# Nanobody variants against a Deinococcus glyoxalase superfamily protein

The target is a glyoxalase/bleomycin resistance protein/dioxygenase superfamily protein from Deinococcus.

Target sequence: MNPPSELRLVLAASDFDAAVRLFRDGLGLHVVEGWNDPNGRGLVLDVGRATLELLDTPQARRIDAVESPGIASGPVRVALNVDDVEGVAARLAAHGATPLAPPVDTPWGHHNQRLVTPDDLHVTLFHPEVVLP

Starting nanobody, numbered sequentially along the chain: QLQLVESGGGLVQPGGSLRLSCEASGFPLRFFDMGWYRQAPGKQRELVAFITTDGSTKYADSVKGRFTISRDNAKNTVYLQMNSLRPEDTAIYYCAKRPLNPSPTTPEEIYYWGKGTPVTVSS

Backbone model:
Amino acid sequence: MNPPSELRLVLAASDFDAAVRLFRDGLGLHVVEGWNDPNGRGLVLDVGRATLELLDTPQARRIDAVESPGIASGPVRVALNVDDVEGVAARLAAHGATPLAPPVDTPWGHHNQRLVTPDDLHVTLFHPEVVLP
Amino acid sequence: QLQLVESGGGLVQPGGSLRLSCEASGFPLRFFDMGWYRQAPGKQRELVAFITTDGSTKYADSVKGRFTISRDNAKNTVYLQMNSLRPEDTAIYYCAKRPLNPSPTTPEEIYYWGKGTPVTVSS
């Protein structure tokens, strides 16, 4: 089993514009991609060895609804790109994590599973899948 | 500002080979899943090959064993090596970028498409 290929730190910011000023402007980070839609706002920033994903509250809650229906994450979540979502989830569960929902194929083209650690940290395991038009 | 520019298409005999290139500008390729799609006259656009950020690949059944997708993140370029070409491979080939937005508001925003490069395989 290979280690995760990407670490993404996800922040659900109660004041999205302040978070953007703090991280993008305060650290001078390059924007990977941003969006501002009726469904919510997001900004992915390149922090070198990882990515930082800033979400507004509506967007964070929509992702929670997909990955862990009825259960909201705290403000920080960790997302890990793994090559075997089910296999890694089973190993994390054997080491104390609790799956919050079955694996799901998300509308954005990933195969995901949400777990929670004993310290109440939400973890998303994800693997990009082909999404046909 | 954001652009995908395909090249390398042309006329080739059956059994021949072509290598398509897709050069991305205006965004760093390494963060995005990328694909090659094709559209023959009168047909719907169809997946040919797809490559994820971690290098995982998927191919349409009709091209498995003949086509290879690859990426060079340092050159901001995606390639499609097409071997053992057949007349049914004739199409316009499009490079596609999958956006990171998890909640697109319209289906047209699911992929960003290049202008395409034509490939003709004539017997």
């Amino acid at each position: 089993m290979n280690p995760p290929s990407e670490l993404r730190l996800v922040l659900a910011a109660s004041d999205f514009d302040a978070a953007v000023r703090l991280f993008r402007d305060g650290l001078g980070l390059h924007v990977v991609e941003g969006w501002n839609d009726p469904n919510g706002r997001g900004l992915v920033l390149d922090v070198g060895r990882a990515t930082l994903e800033l979400l507004d509250t509506p967007q964070a809650r929509r992702i929670d609804a997909v990955e862990s229906p009825g259960i909201a994450s705290g403000p920080v979540r960790v997302a890990l790109n793994v090559d075997d979502v089910e296999g890694v989830a089973a190993r994390l569960a054997a080491h104390g994590a609790t799956p919050l929902a079955p694996p799901v194929d998300t509308p954005w083209g990933h195969h995901n599973q949400r777990l929670v650690t004993p310290d109440d940290l939400h973890v998303t395991l994800f693997h990009p899948e082909v999404v046909l038009p | 500002q954001l652009q995908l520019v395909e090249s390398g298409g042309g006329l080739v005999q059956p059994g021949g080979s072509l290598r398509l290139s897709c050069e991305a500008s205006g965004f760093p390729l390494r963060f995005f899943d990328m694909g090659w799609y094709r559209q023959a006259p009168g047909k719907q656009r169809e997946l040919v090959a797809f490559i994820t950020t971690d290098g995982s690949t998927k191919y349409a059944d009709s091209v498995k064993g003949r086509f290879t997708i690859s990426r060079d993140n340092a050159k901001n370029t995606v390639y499609l090596q097409m071997n053992s070409l057949r007349p049914e491979d004739t199409a316009i080939y499009y490079c596609a970028k999958r956006p990171l937005n998890p909640s697109p508001t319209t289906p047209e925003e699911i992929y960003y498409w290049g202008k395409g490069t034509p490939v003709t395989v004539s017997s």

All structures and outcomes here are computed from models of the interface, not measured.

## Trial 1

Binder P28 in CDR1 has no stable target contact, while S103 in CDR3 hydrogen-bonds to target N39 and Q59. What follows from P to L at position 28 with S to N at position 103?

The pair ranks higher and becomes the reference, the design that further mutations build on. L28 rests against target V31 and V32 and forms a backbone hydrogen bond with V32. N103 bonds to target D37 and Q59. Either mutation could account for the gain.

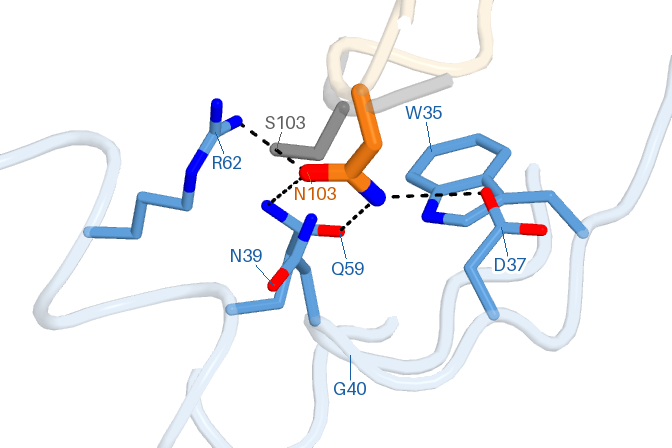
S to N at position 103, with the old side chain gray, the new one orange, and target residues including D37, N39 and Q59 blue. In every panel, a dashed line is a polar contact in that particular model; a bond that most other predictions lack is treated as absent in the text.

## Trial 2

Binder L28 touches target V31 and V32, and binder N101 lies against target W35 and bonds to D37. How does L to I at position 28 with N to V at position 101 fare?

It ranks far lower, with no reliable bound arrangement. Valine cannot replace the side-chain hydrogen bond to D37, a plausible cause, though isoleucine may contribute.

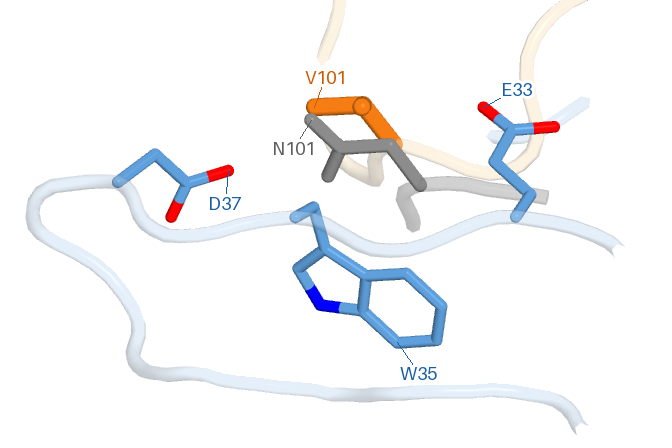
N to V at position 101, beside target E33, W35 and D37.

## Trial 3

Binder R98 in CDR3 bonds to the backbone of target G109 and touches P128. What does R to V at position 98 do?

It is predicted to weaken binding greatly, and the nanobody's placement becomes uncertain. Valine is short and its side chain donates no hydrogen bonds, so the link to the target backbone probably disappears.

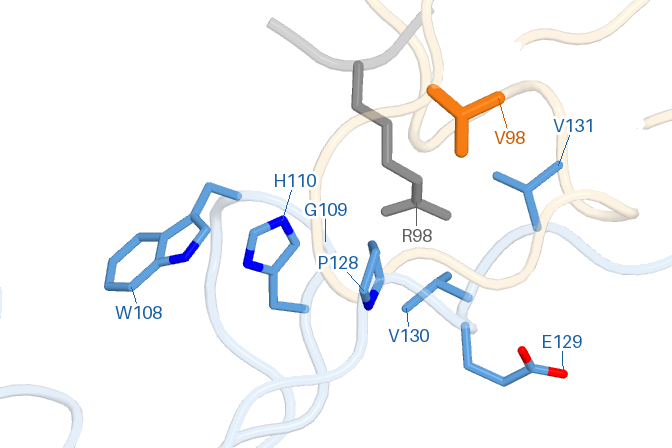
R to V at position 98, overlaid on the earlier pose near target G109 and P128.

## Trial 4

Binder K97 forms a salt bridge with target E33, and binder Y111 leans on target V131. What happens with K to S at position 97 and Y to N at position 111?

The variant ranks far lower and cannot be docked with confidence. Losing the charge pair, the aromatic surface or both may be responsible.

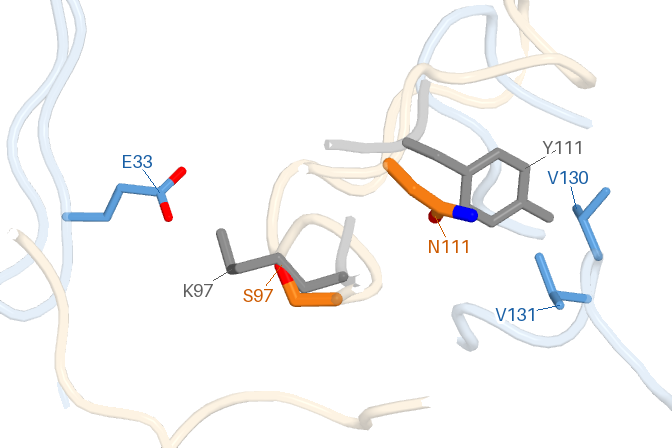
K to S at position 97 and Y to N at position 111, overlaid on the earlier pose near target E33 and V131.

## Trial 5

In CDR1, binder F31 covers target V32, D46 and T51, while binder F32 meets target V32 and E33. How does F to P at position 31 with F to M at position 32 compare?

Predicted binding is much weaker, and no dependable complex emerges. Removing both rings probably costs packing around V32, and proline may also distort the loop.

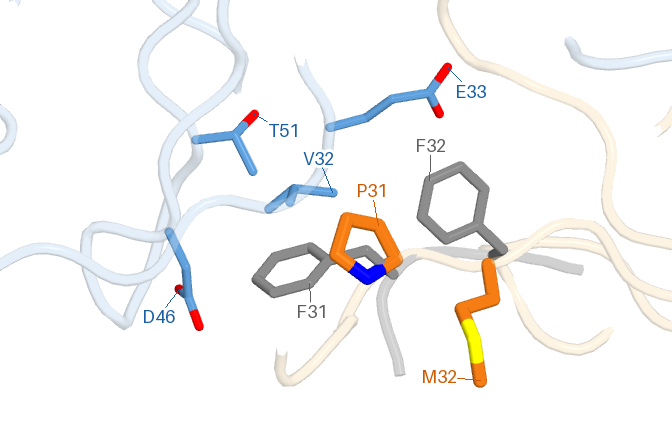
F to P at position 31 and F to M at position 32, with target V32, E33, D46 and T51.

## Trial 6

Binder P102 in CDR3 nestles among target W35, Q59 and W108. What is the effect of P to T at position 102?

The design ranks far lower, with its binding geometry unresolved. Proline's ring likely both stiffens the loop and suits the tryptophans better than polar threonine does.

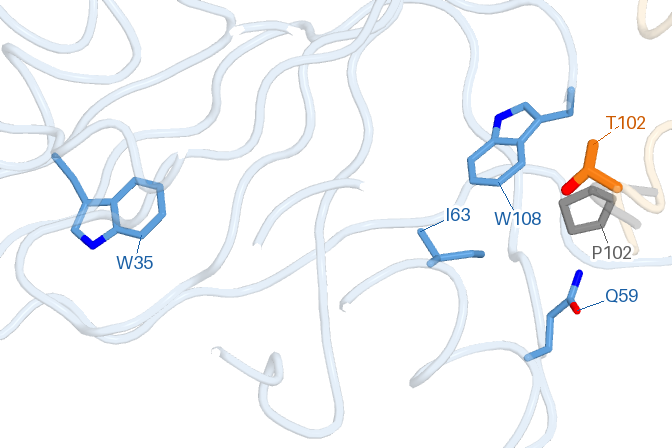
P to T at position 102, among target W35, Q59, I63 and W108.

## Trial 7

Binder L100 in CDR3 fits against target E33, W35 and V44, and its backbone bonds to E33. What comes of L to F at position 100?

The mutation is predicted to weaken binding sharply, leaving no trustworthy pose. The rigid, bulkier ring may not fit the space that leucine fills.

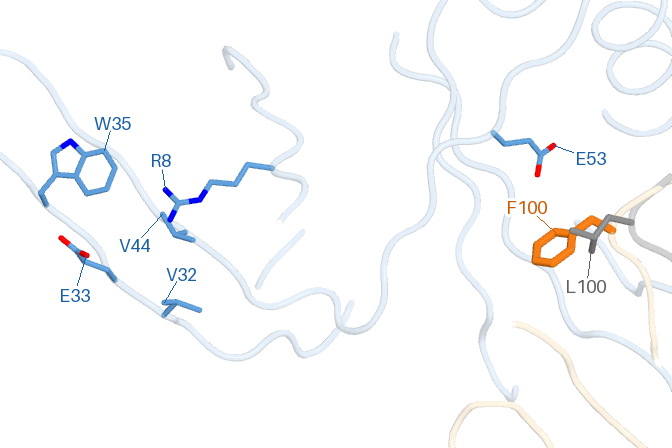
L to F at position 100, near target E33, W35 and V44.

## Trial 8

Binder D54 in CDR2 makes no consistent contact with the target. Does D to G at position 54 matter?

It ranks higher and becomes the reference. G54 only grazes target S5, but binder S56 gains a hydrogen bond to target D83, and binder D33 and T52 meet target P128. Binder L28 loses its V31 contact and its backbone bond to V32. Glycine's flexibility may let CDR2 settle against the target.

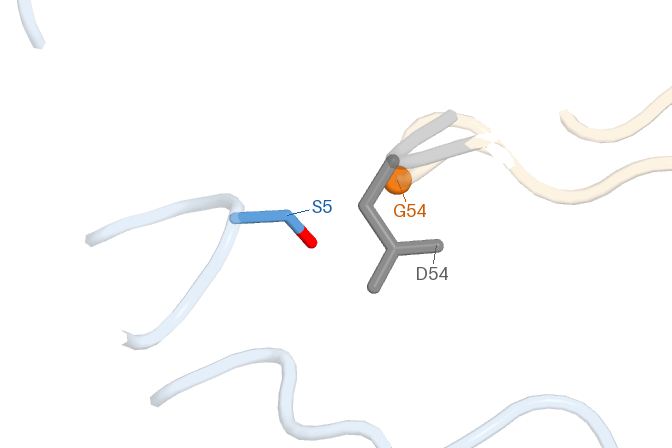
D to G at position 54 near target S5, with the old binder overlaid on the new pose.

## Trial 9

Binder L100 touches target E33 and V44, while binder N101 engages target E33, W35 and D37. Where does L to M at position 100 with N to V at position 101 rank?

It ranks far below the reference, without a credible docked structure. Both variants containing V101 fare poorly, which casts suspicion on valine, but neither isolates it.

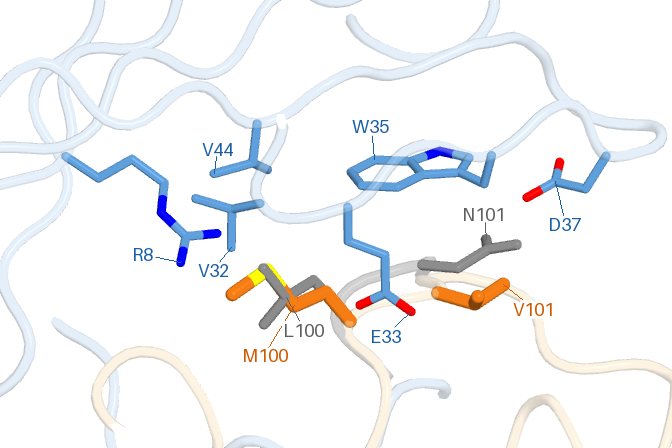
L to M at position 100 and N to V at position 101, with target E33, W35, D37 and V44.

## Trial 10

Binder L100 bonds to target E33 through its backbone and also rests on E33 and V44. What does L to G at position 100 do?

Predicted binding weakens greatly, and the pose is uncertain. Glycine offers no side chain for packing and may loosen the loop. Together with the phenylalanine result, this suggests a site suited to leucine's size and shape.

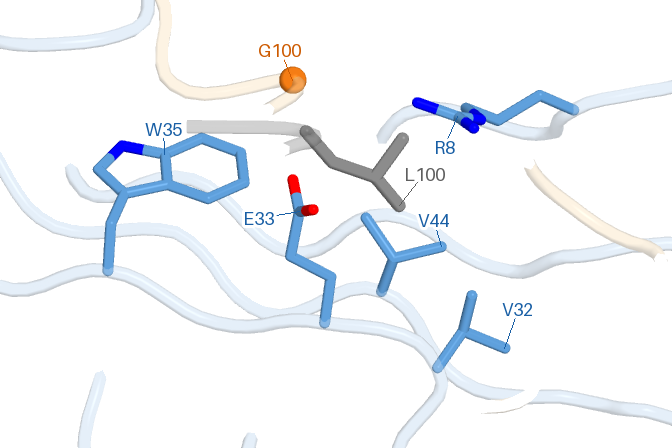
L to G at position 100, beside target E33, W35 and V44.

## Trial 11

Binder F32 lies on target V32 and E33, and binder N103 now bonds to target D37, Q59 and R62. What results from F to Y at position 32 with N to Q at position 103?

The pair ranks far lower. Y32 adds hydrogen bonds to E33 and the V32 backbone, but binder K97 loses its salt bridge to E33, and Q103 merely touches D37. The lost interactions may outweigh the new ones, though each mutation's share is unknown.

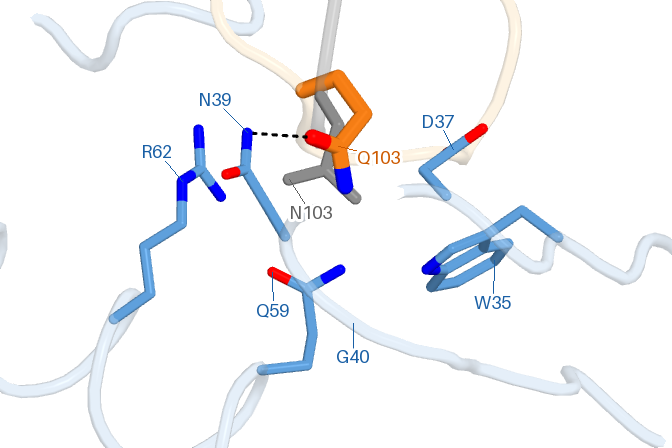
N to Q at position 103, near target D37, Q59 and R62.

## Trial 12

Binder N103 hydrogen-bonds to target D37 on a strand and to Q59 and R62 on a helix. How does N to W at position 103 fare?

It ranks lower. W103 keeps a bond to Q59 and spreads over target R62, V66, P107 and W108. The added surface apparently does not repay the lost bonds to D37 and R62.

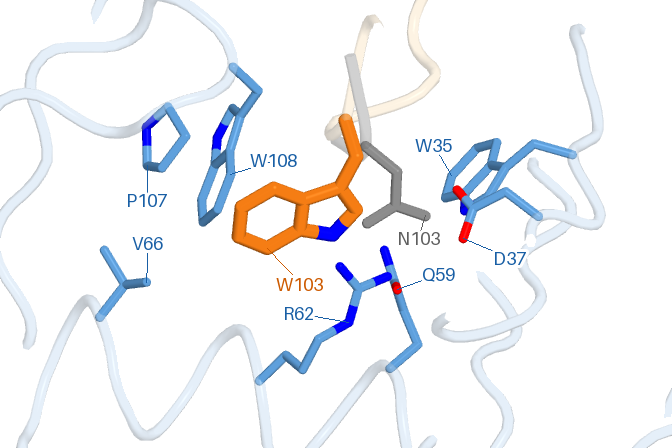
N to W at position 103, with target Q59, R62, V66, P107 and W108.

## Trial 13

Binder P99 in CDR3 only brushes target E33. What happens with P to S at position 99?

This mutation is predicted to strengthen binding and joins the reference. S99 hydrogen-bonds to E33, and binder I110 reaches target W108, although binder Y37 loses its bond to the backbone of target V131. Serine probably helps by offering the acidic E33 a donor, which proline lacks.

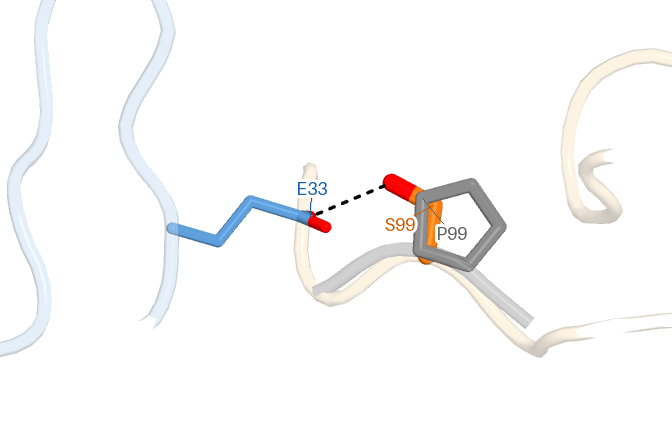
P to S at position 99, beside target E33.

## Trial 14

Binder F32 still sits against target V32 and E33. What does F to M at position 32 do alone?

The variant ranks far lower. M32 keeps contact with V32 but not E33, and binder N101 loses its backbone bond to E33. Binder F31 and Y37 gain contacts elsewhere, evidently too little to compensate. The flat ring may help organize the interface around E33.

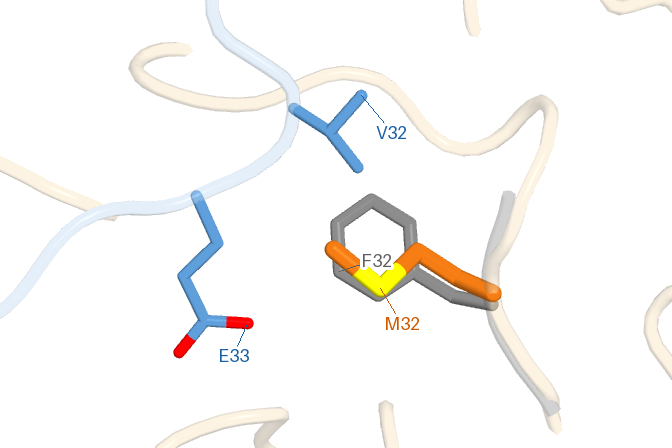
F to M at position 32, with target V32 and E33.

## Trial 15

Binder R98 now bonds to the backbone of target G109 and E129. What is the effect of R to E at position 98?

Binding is predicted to weaken. E98 bonds to target H110 instead, and binder N101 loses its backbone bond to target E33. Like valine, glutamate probably cannot replace arginine as a long donor to backbone carbonyls.

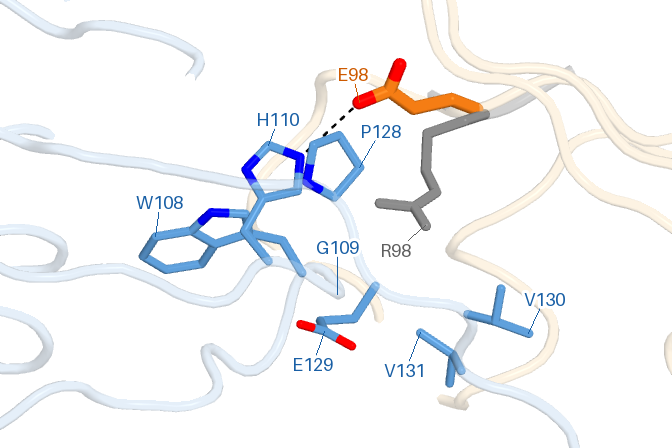
R to E at position 98, near target G109, H110 and E129.

## Trial 16

Binder T53 in CDR2 skims target S5, E6 and N81, while binder N103 bonds to target D37, Q59 and R62. How does T to L at position 53 with N to Q at position 103 compare?

It ranks far lower. L53 settles against S5 and E6. Q103 bonds to target N39 and Q59 but no longer to D37 or R62, and binder P104 leaves target W108. Glutamine may be too long here, although it is never tested alone.

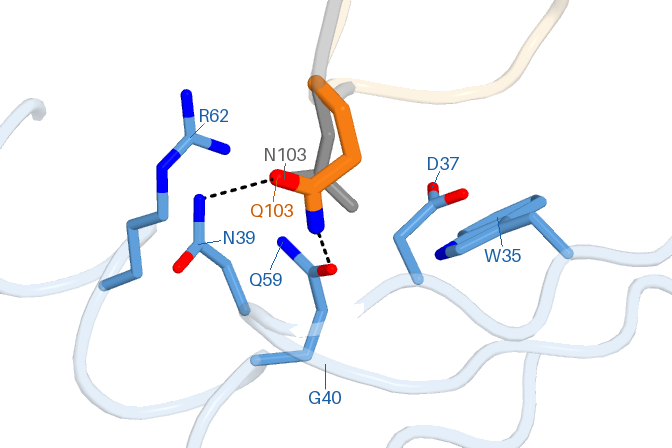
N to Q at position 103, among target D37, N39, Q59 and R62.

## Trial 17

Binder G54 has only a glancing contact with target S5. What follows from G to K at position 54?

The design ranks lower. K54 also scarcely reaches S5, while binder S56 loses target D83, binder D33 loses target P128, and binder N101 loses its backbone bond to target E33. Since aspartate and lysine both trail glycine, loop shape probably matters more here than charge.

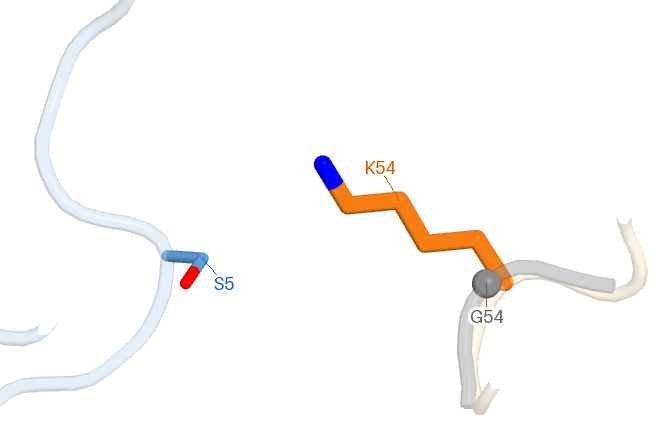
G to K at position 54 near target S5, with the old binder overlaid on the new pose.

## What the predictions favor

The best design is the reference from trial 13. It carries P to L at position 28, D to G at position 54, P to S at position 99 and S to N at position 103. It ranks far higher than the start, and its interface is predicted with moderate confidence.

Final sequence: QLQLVESGGGLVQPGGSLRLSCEASGFLLRFFDMGWYRQAPGKQRELVAFITTGGSTKYADSVKGRFTISRDNAKNTVYLQMNSLRPEDTAIYYCAKRSLNPNPTTPEEIYYWGKGTPVTVSS

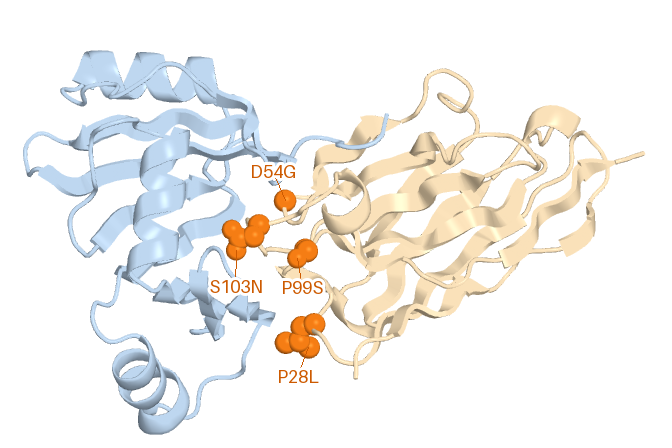
The whole final complex, with the target pale blue, the binder pale orange and side chains that differ from the start as orange spheres.

The predictions favor a binder that surrounds target E33 with a positive charge at position 97, a small hydrogen-bond donor at 99, leucine at 100 and phenylalanine at 32. Nearby, binder F31 covers target V32, and binder R30 pairs with target D46.

Further along CDR3, they favor proline at 102 against target W35 and W108, flanked by asparagines that bond to target D37. Arginine at 98 reaches the target backbone, tyrosine at 111 meets the target's C-terminal tail, and glycine at 54 appears to help CDR2 fit. Support for binder positions 28, 31, 97, 101 and 111 comes only from paired mutations, and R30 is untested.

The changes to avoid are removing the ring at 32, enlarging or deleting the side chain at 100, replacing binder R98 or P102, placing a charged side chain at 54, and trading the compact amide at 103 for bulk.